# Fitting a nanobody to a TfoX N-terminal domain

This site poses a mixed chemical problem: methionines and aromatic rings lie close to charged side chains, so a binder has to cover greasy surface without stranding a charge away from water. The target is a TfoX N-terminal domain-containing protein from the Terrabacteria group, and the binder is a nanobody. Nothing here is measured: the structures are predictions, and every ranking is inferred from them.

Target sequence: MNGDGSALADRVRALLTAHSTREVPMFGGLSFMVDEKMVVSVRPGAELLAHVDPERSPHLVTLPGARPAEMGAGRAMGPGWISVSADVIEDDERLAFWVGEAVEYVGNR

Starting nanobody: EVQLVESGGRLVRTGGSLRLSCAASGSTSSILDMGWFRQAPGKEREVVALISWSDGRTWHADFVKGRFTISRDNAKNTVYLQMNSLKPEDTAVYYCAAILGGDFDLYWGQGTQVTVSS

The predicted pose of the binder on its target:
Amino acid sequence: MNGDGSALADRVRALLTAHSTREVPMFGGLSFMVDEKMVVSVRPGAELLAHVDPERSPHLVTLPGARPAEMGAGRAMGPGWISVSADVIEDDERLAFWVGEAVEYVGNR
Amino acid sequence: EVQLVESGGRLVRTGGSLRLSCAASGSTSSILDMGWFRQAPGKEREVVALISWSDGRTWHADFVKGRFTISRDNAKNTVYLQMNSLKPEDTAVYYCAAILGGDFDLYWGQGTQVTVSS
Repeated sequence: MNGDGSALADRVRALLTAHSTREVPMFGGLSFMVDEKMVVSVRPGAELLAHVDPERSPHLVTLPGARPAEMGAGRAMGPGWISVSADVIEDDERLAFWVGEAVEYVGNR
Repeated sequence: EVQLVESGGRLVRTGGSLRLSCAASGSTSSILDMGWFRQAPGKEREVVALISWSDGRTWHADFVKGRFTISRDNAKNTVYLQMNSLKPEDTAVYYCAAILGGDFDLYWGQGTQVTVSS
């Protein structure tokens, strides 16, 4: 994990201390699992990938810095997969919002 | 539902070699990655190696330092872990894992014990 991603990973880890988590390398970055389900991934360039409720996606994708997530070769990951830009999640409250959306979704599935 | 069955764990001496196998069955069409985790007594389960099911790209944890090699046989839905230059600190239960593409959740096998004696 490079320096930018390492700092974001530390911040995500701090937000998840109340949960039993496992960190798994995937997507060229570091994925955080709660109850063996992916909640967020820290990607290169300190971009956050979030797995959120697909029914909330039409609203969530309109928020600042959010866009539908893609995997290699520009392939869409589908509803509920949102990428959030590094500059937006430099704000701690914005990062906590996105991590919270993902954690809420994992608890409901 | 995917079922993972590990085999090949046993007692070996320091410096020895061992090959683990894991066969996947059930709903295997959505497997994205497979790999190996391990859990030593009193420790958290940690990732050892992963392999992409589509293109064969691999990832290995630094602590295995080229001593372990993951490989696959997609026709048999099987992943292997070749373990060389084994050390006592490699003693652990080794778990096969699969990551399914729809939700990226982790699924586990029952584990196979590897014991490395001095």

Numbering runs sequentially along each chain, with no antibody scheme. Each mutant is built on and compared with the current lead, initially the starting nanobody.

## CDR3 and the surface around target W81

F104Y adds a hydroxyl to a CDR3 ring that rests against target F27, M38, M77 and W81. The mutant ranks lower. The tyrosine trades F27 for target M26, while binder D33, L50 and S52 pick up F27. A hydroxyl may be awkward in such nonpolar surroundings.

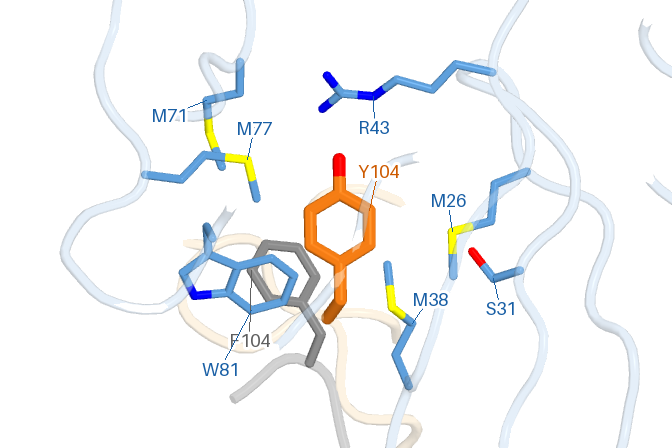
F104Y is shown with the old side chain in gray, the new one in orange and target residues, including M26, M38, M77 and W81, in blue. The close-ups each come from a single predicted structure, whose polar contacts are dashed; the discussion ignores those that don't recur across predictions.

S54G+F104M makes that ring a flexible thioether and removes a CDR2 side chain with no lasting target contact. This pair also ranks lower. M104 touches target M26, M38 and W81 but not M77 or F27, which now meets binder D33. Either lost ring packing or a looser CDR2 could be responsible.

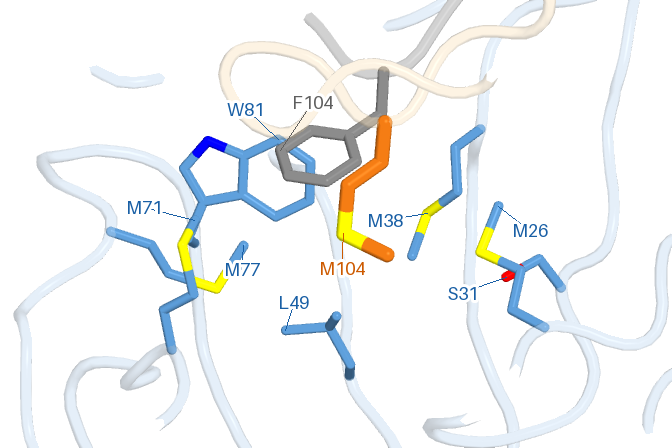
F104M is shown among target M26, M38, M77 and W81.

F104G+L106I removes the ring altogether and alters CDR3 L106, which lies against target E36 and shares a backbone hydrogen bond with it. The ranking falls steeply, and no reliable binding arrangement emerges. Glycine probably leaves a cavity, though the branching of isoleucine could also disturb the backbone.

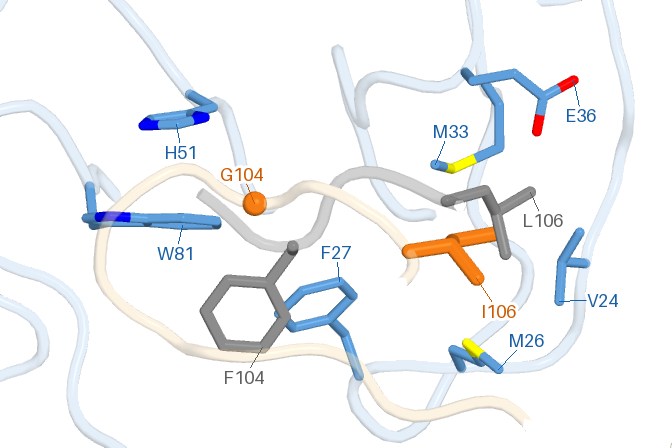
F104G+L106I appears with target M26, F27, E36 and W81.

D103K+F104Y combines the tyrosine with a charge reversal at CDR3 D103, which only grazes target M38, H51, W81 and R109. It ranks far lower, and the nanobody's placement becomes uncertain. The drop exceeds that of F104Y alone, perhaps because target R109 repels the lysine.

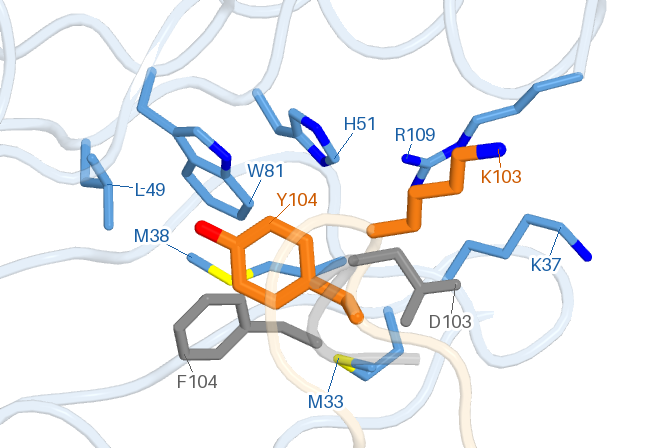
D103K+F104Y is overlaid on the earlier pose near target K37, M38, W81 and R109.

D103Y alone swaps that lightly contacting aspartate for a neutral aromatic. The result ranks lower, with no dependable model of the complex. The aspartate's sparse contacts don't explain this; it may contribute through charge or loop shape.

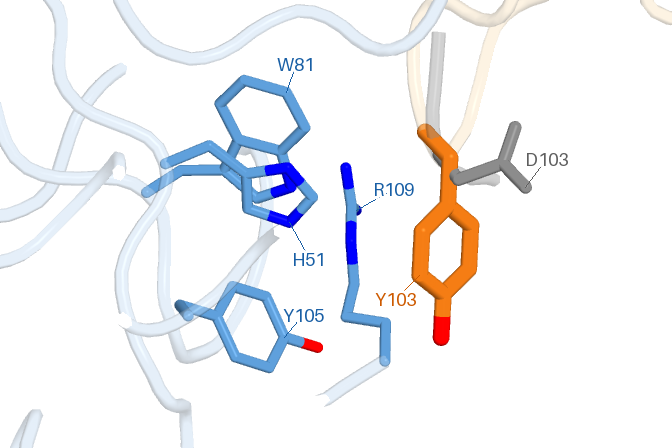
D103Y is drawn beside target H51, W81 and R109.

D103R+F104M puts arginine near target R109 and methionine in the ring's place beside target W81. This mutant lands far below the current lead and has no settled orientation. An unwelcome positive charge is again plausible, although the methionine may share the blame.

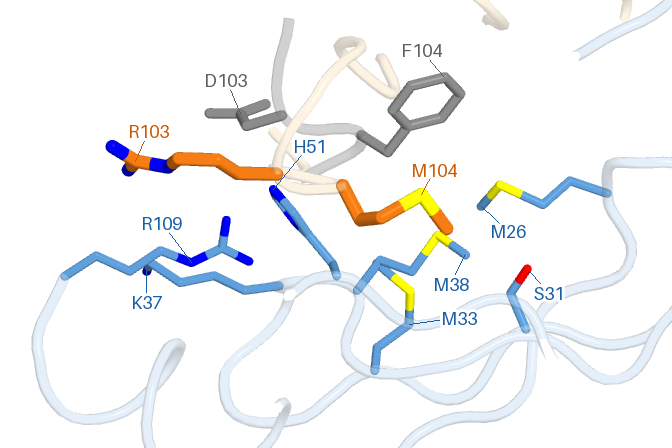
D103R+F104M is laid onto the earlier pose beside target K37, M38, H51 and R109.

## CDR3 beside target E36

L106N puts a polar amide in place of the leucine that lies against target E36. It ranks lower, and its contacts cannot be assigned reliably. Asparagine could make the same backbone hydrogen bond, so leucine's nonpolar bulk probably matters too.

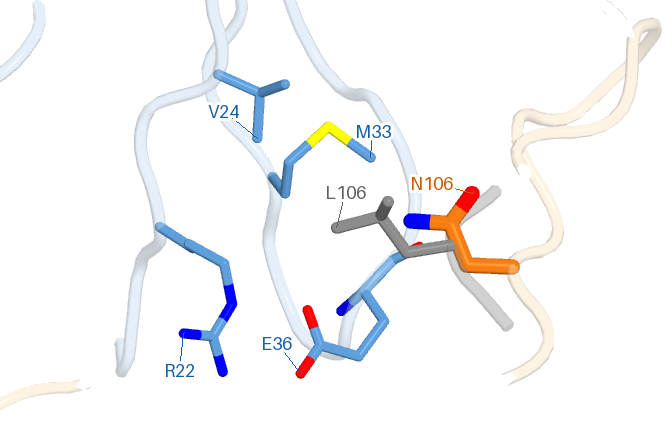
L106N is superimposed on the earlier pose with target R22, V24, M33 and E36.

L106K offers the same target glutamate a positive neighbor. This ranks lower as well, with no trustworthy pose to show a salt bridge. Leucine may shield the backbone hydrogen bond from water better than either polar replacement.

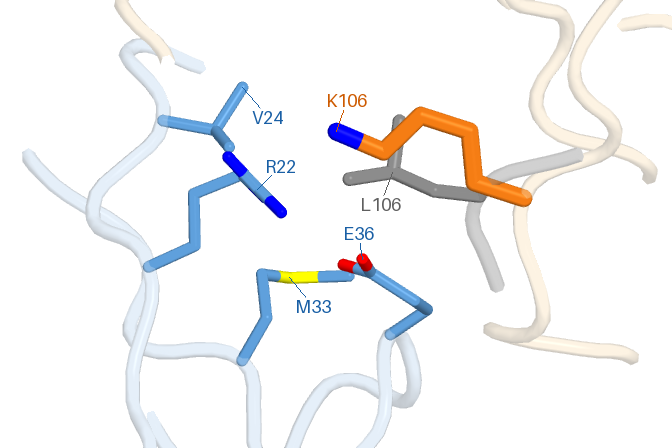
L106K is placed on the earlier pose among target R22, V24, M33 and E36.

## The loops around target M26, F27 and W81

D33L+F104M turns a CDR1 aspartate with no steady contact into leucine, and puts methionine where the ring meets target F27, M38, M77 and W81. The pair ranks far higher and becomes the current lead. L33 covers target M26 and F27, and M104 keeps all the ring's partners except F27. Binder S52 and W59 also close on F27, while target V24 passes from binder F37 to I99.

Replacing a carboxylate beside a greasy loop plausibly spares the cost of stripping its water. The earlier F104M mutants point toward D33L as the driver, but neither replacement is tested alone. Both carry forward.

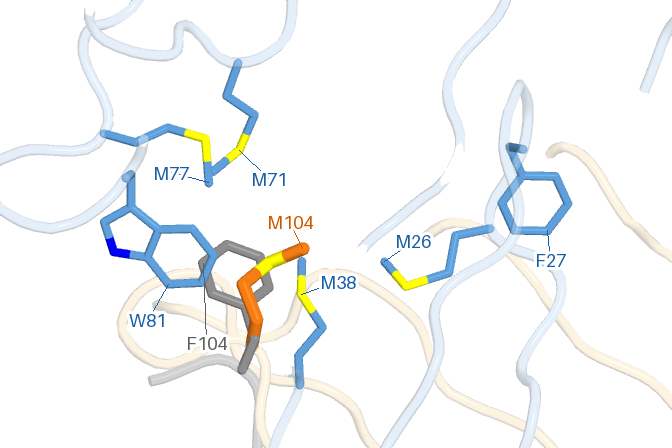
F104M is shown with target M26, F27, M38, M77 and W81.

D103I+M104I changes the aspartate that now brushes target H51 and W81, along with the methionine against target M38, M77 and W81. The ranking drops sharply, and no convincing complex forms in the prediction. Adjacent β-branched residues may distort CDR3, or the lost charge may matter.

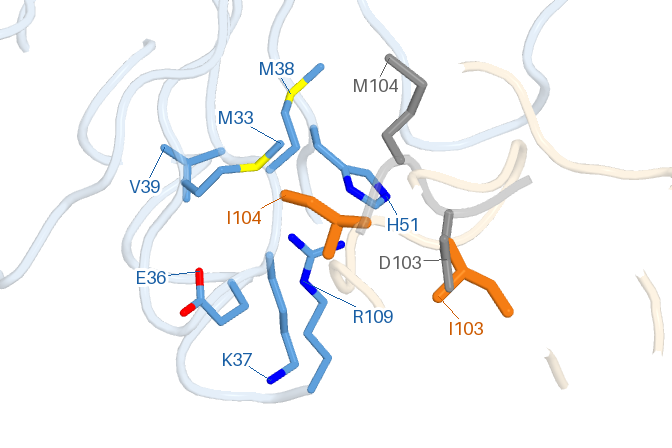
D103I+M104I is overlaid on the earlier pose near target K37, M38, H51 and R109.

S52L enlarges a CDR2 serine that touches target F27. It ranks far lower. Leucine still reaches F27, but binder L33 loses that ring, M104 loses target M77, and D105 loses target K37. The extra bulk seems to wedge the surfaces apart.

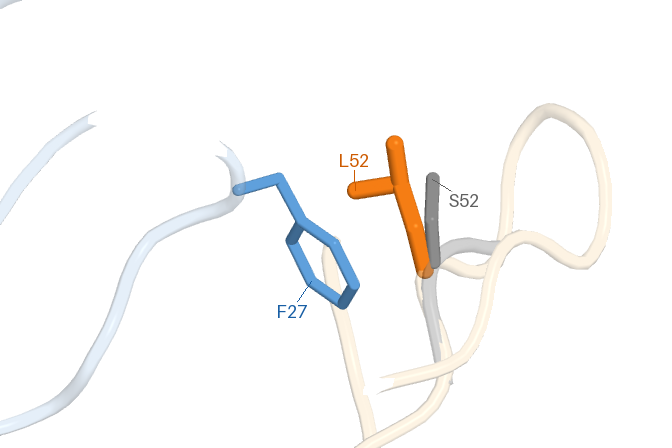
S52L is shown next to target F27.

L32F puts an aromatic ring on a CDR1 position that only skims target M26 and M71. This mutant ranks higher and becomes the current lead. F32 settles against M71, although binder I99 lets go of target V24 and M104 of target M77. Aromatic rings pair well with methionine's polarizable sulfur, which may outweigh those losses.

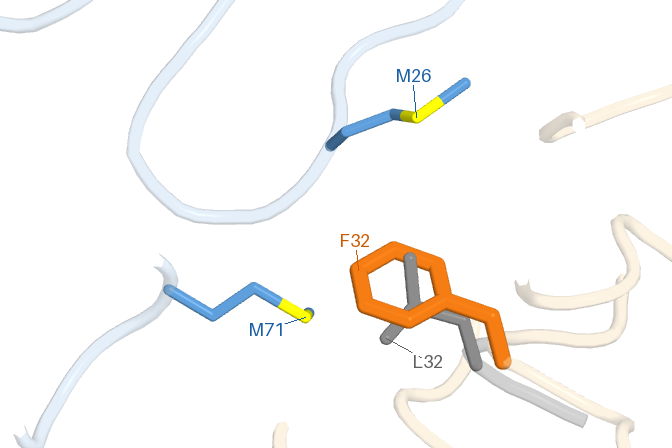
L32F is drawn with target M26 and M71.

## CDR3 beside target R109

D105K reverses the charge of the CDR3 residue that forms a salt bridge with target R109. It ranks far lower and leaves the binding mode unresolved. The likely cause is that an attraction becomes a repulsion, with target K37 also nearby.

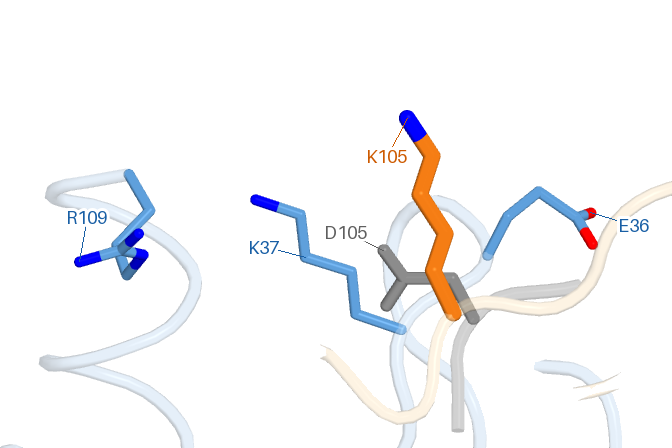
D105K appears beside target E36, K37 and R109.

## The loop contacts from target M71 to P25 and E36

F32Y+L33D adds a hydroxyl to the ring on target M71 and returns aspartate to the position covering target M26 and F27. Together they rank far lower. Y32 keeps M71 and adds F27, and the backbone of framework R45 gains a hydrogen bond to target R22, but D33 hardly reaches M26. Losing the nonpolar cover is the simplest explanation, though the hydroxyl may contribute.

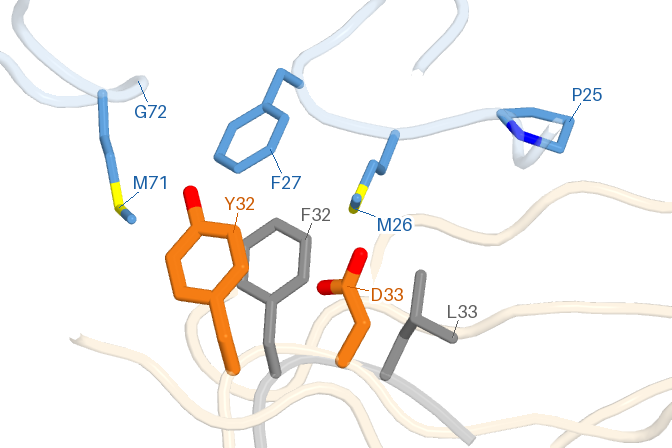
F32Y+L33D is shown with target M26, F27 and M71.

R57S shortens a CDR2 arginine that leans on target F27 in the current lead. The mutant ranks lower. Serine makes no lasting contact, and F27 leaves binder S52 and W59 for F32 and M104. Arginine's long chain and flat guanidinium probably help hold the ring against CDR2.

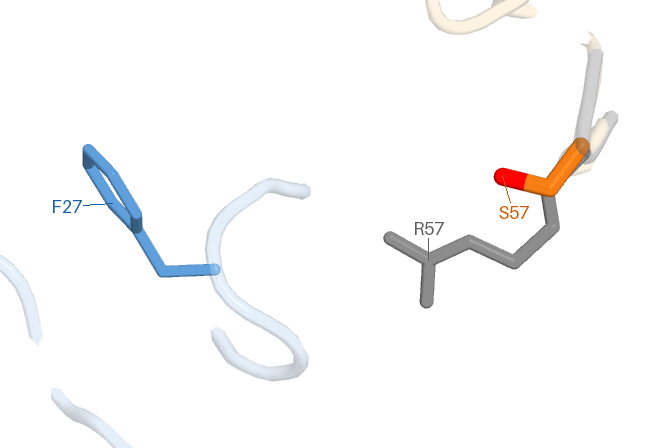
R57S is drawn beside target F27.

F32Y+R57L alters both the ring on target M71 and the arginine on target F27. It falls far down the ranking, with no well-defined interface. Leucine may lack arginine's reach, but the tyrosine's share cannot be separated out.

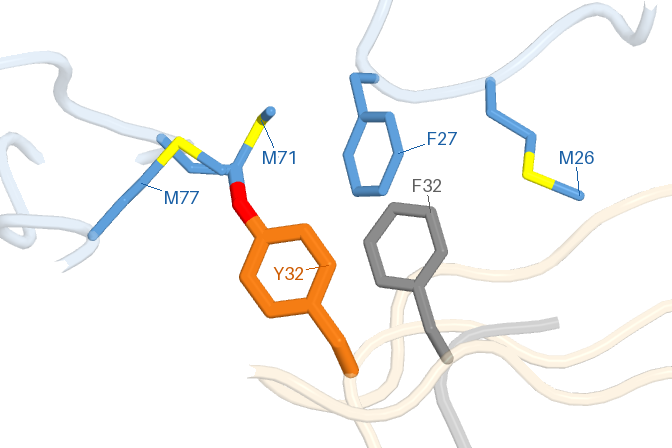
F32Y appears among target M26, F27, M71 and M77.

D105T+L106V replaces the salt-bridge partner of target R109 and trims the leucine on target E36. This ranks far lower, and the predicted placement is unreliable. Threonine cannot supply the charge, and two β-branched residues may also strain the backbone pairing.

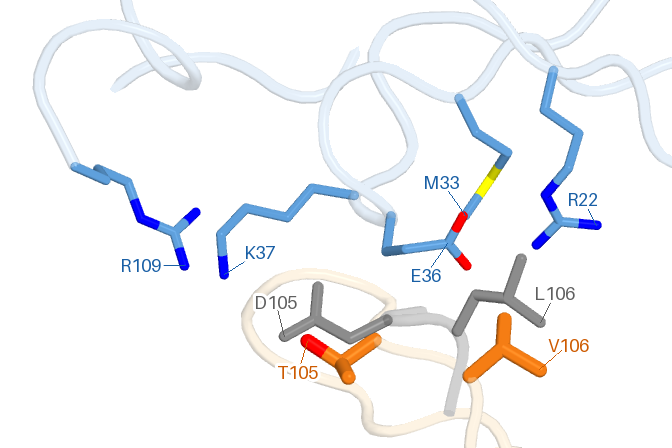
D105T+L106V is shown near target E36, K37 and R109.

L50K+R57S puts a charge on the CDR2 position resting on target P25 and removes the arginine from target F27. The pair ranks far lower, without a credible docked structure. It falls further than R57S alone, suggesting that lysine is costly against the nonpolar proline.

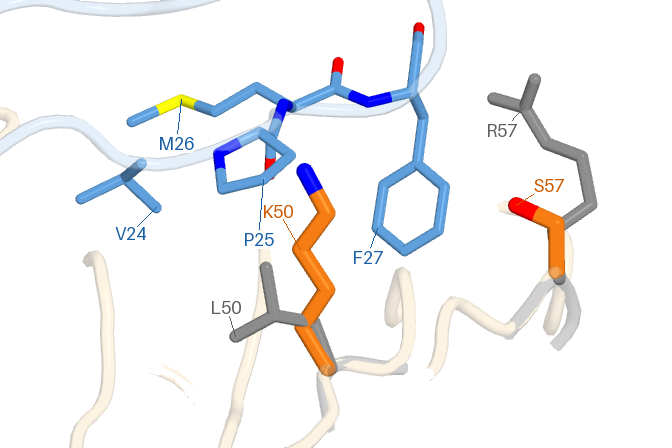
L50K+R57S is laid onto the earlier pose with target V24, P25, M26 and F27.

## The interface as a whole

The top-ranked design carries L32F+D33L+F104M. It ranks far higher than the starting nanobody, and its interface is predicted with confidence.

Its sequence: EVQLVESGGRLVRTGGSLRLSCAASGSTSSIFLMGWFRQAPGKEREVVALISWSDGRTWHADFVKGRFTISRDNAKNTVYLQMNSLKPEDTAVYYCAAILGGDMDLYWGQGTQVTVSS

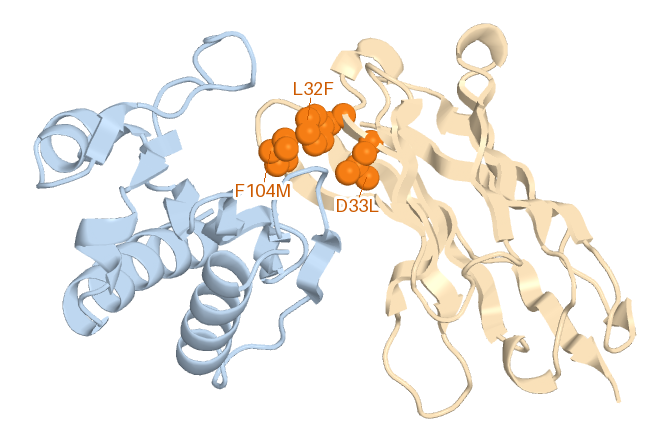
The whole complex is shown with the target in pale blue, the binder in pale orange and the side chains that differ from the start as orange spheres.

The predictions favor a close nonpolar fit over target P25, M26 and F27. Binder L33 covers M26 and F27, I99 adds to M26, and V47, L50 and W59 surround P25. A small residue at binder position 52 and a long arginine at 57 join W59 around F27. Nearby, binder F32 meets target M71, and a hydrophobic side chain at 104 lies against target M26, M38 and W81. Methionine is favored there only in combination with L33.

Along the polar edge, they favor keeping binder D105 opposite target R109, leucine at 106 against target E36, and aspartate at 103 despite its faint contacts. Hydrogen bonds from the binder's G102 backbone to target W81 and from framework W108 to target E36 complete this edge, though neither position is varied.

The replacements to avoid, by these predictions, are charge at binder positions 33 or 50, bulk at 52, shortening at 57, polar side chains at 104 or 106, and loss of the aspartate at 103 or 105, especially to a positive residue.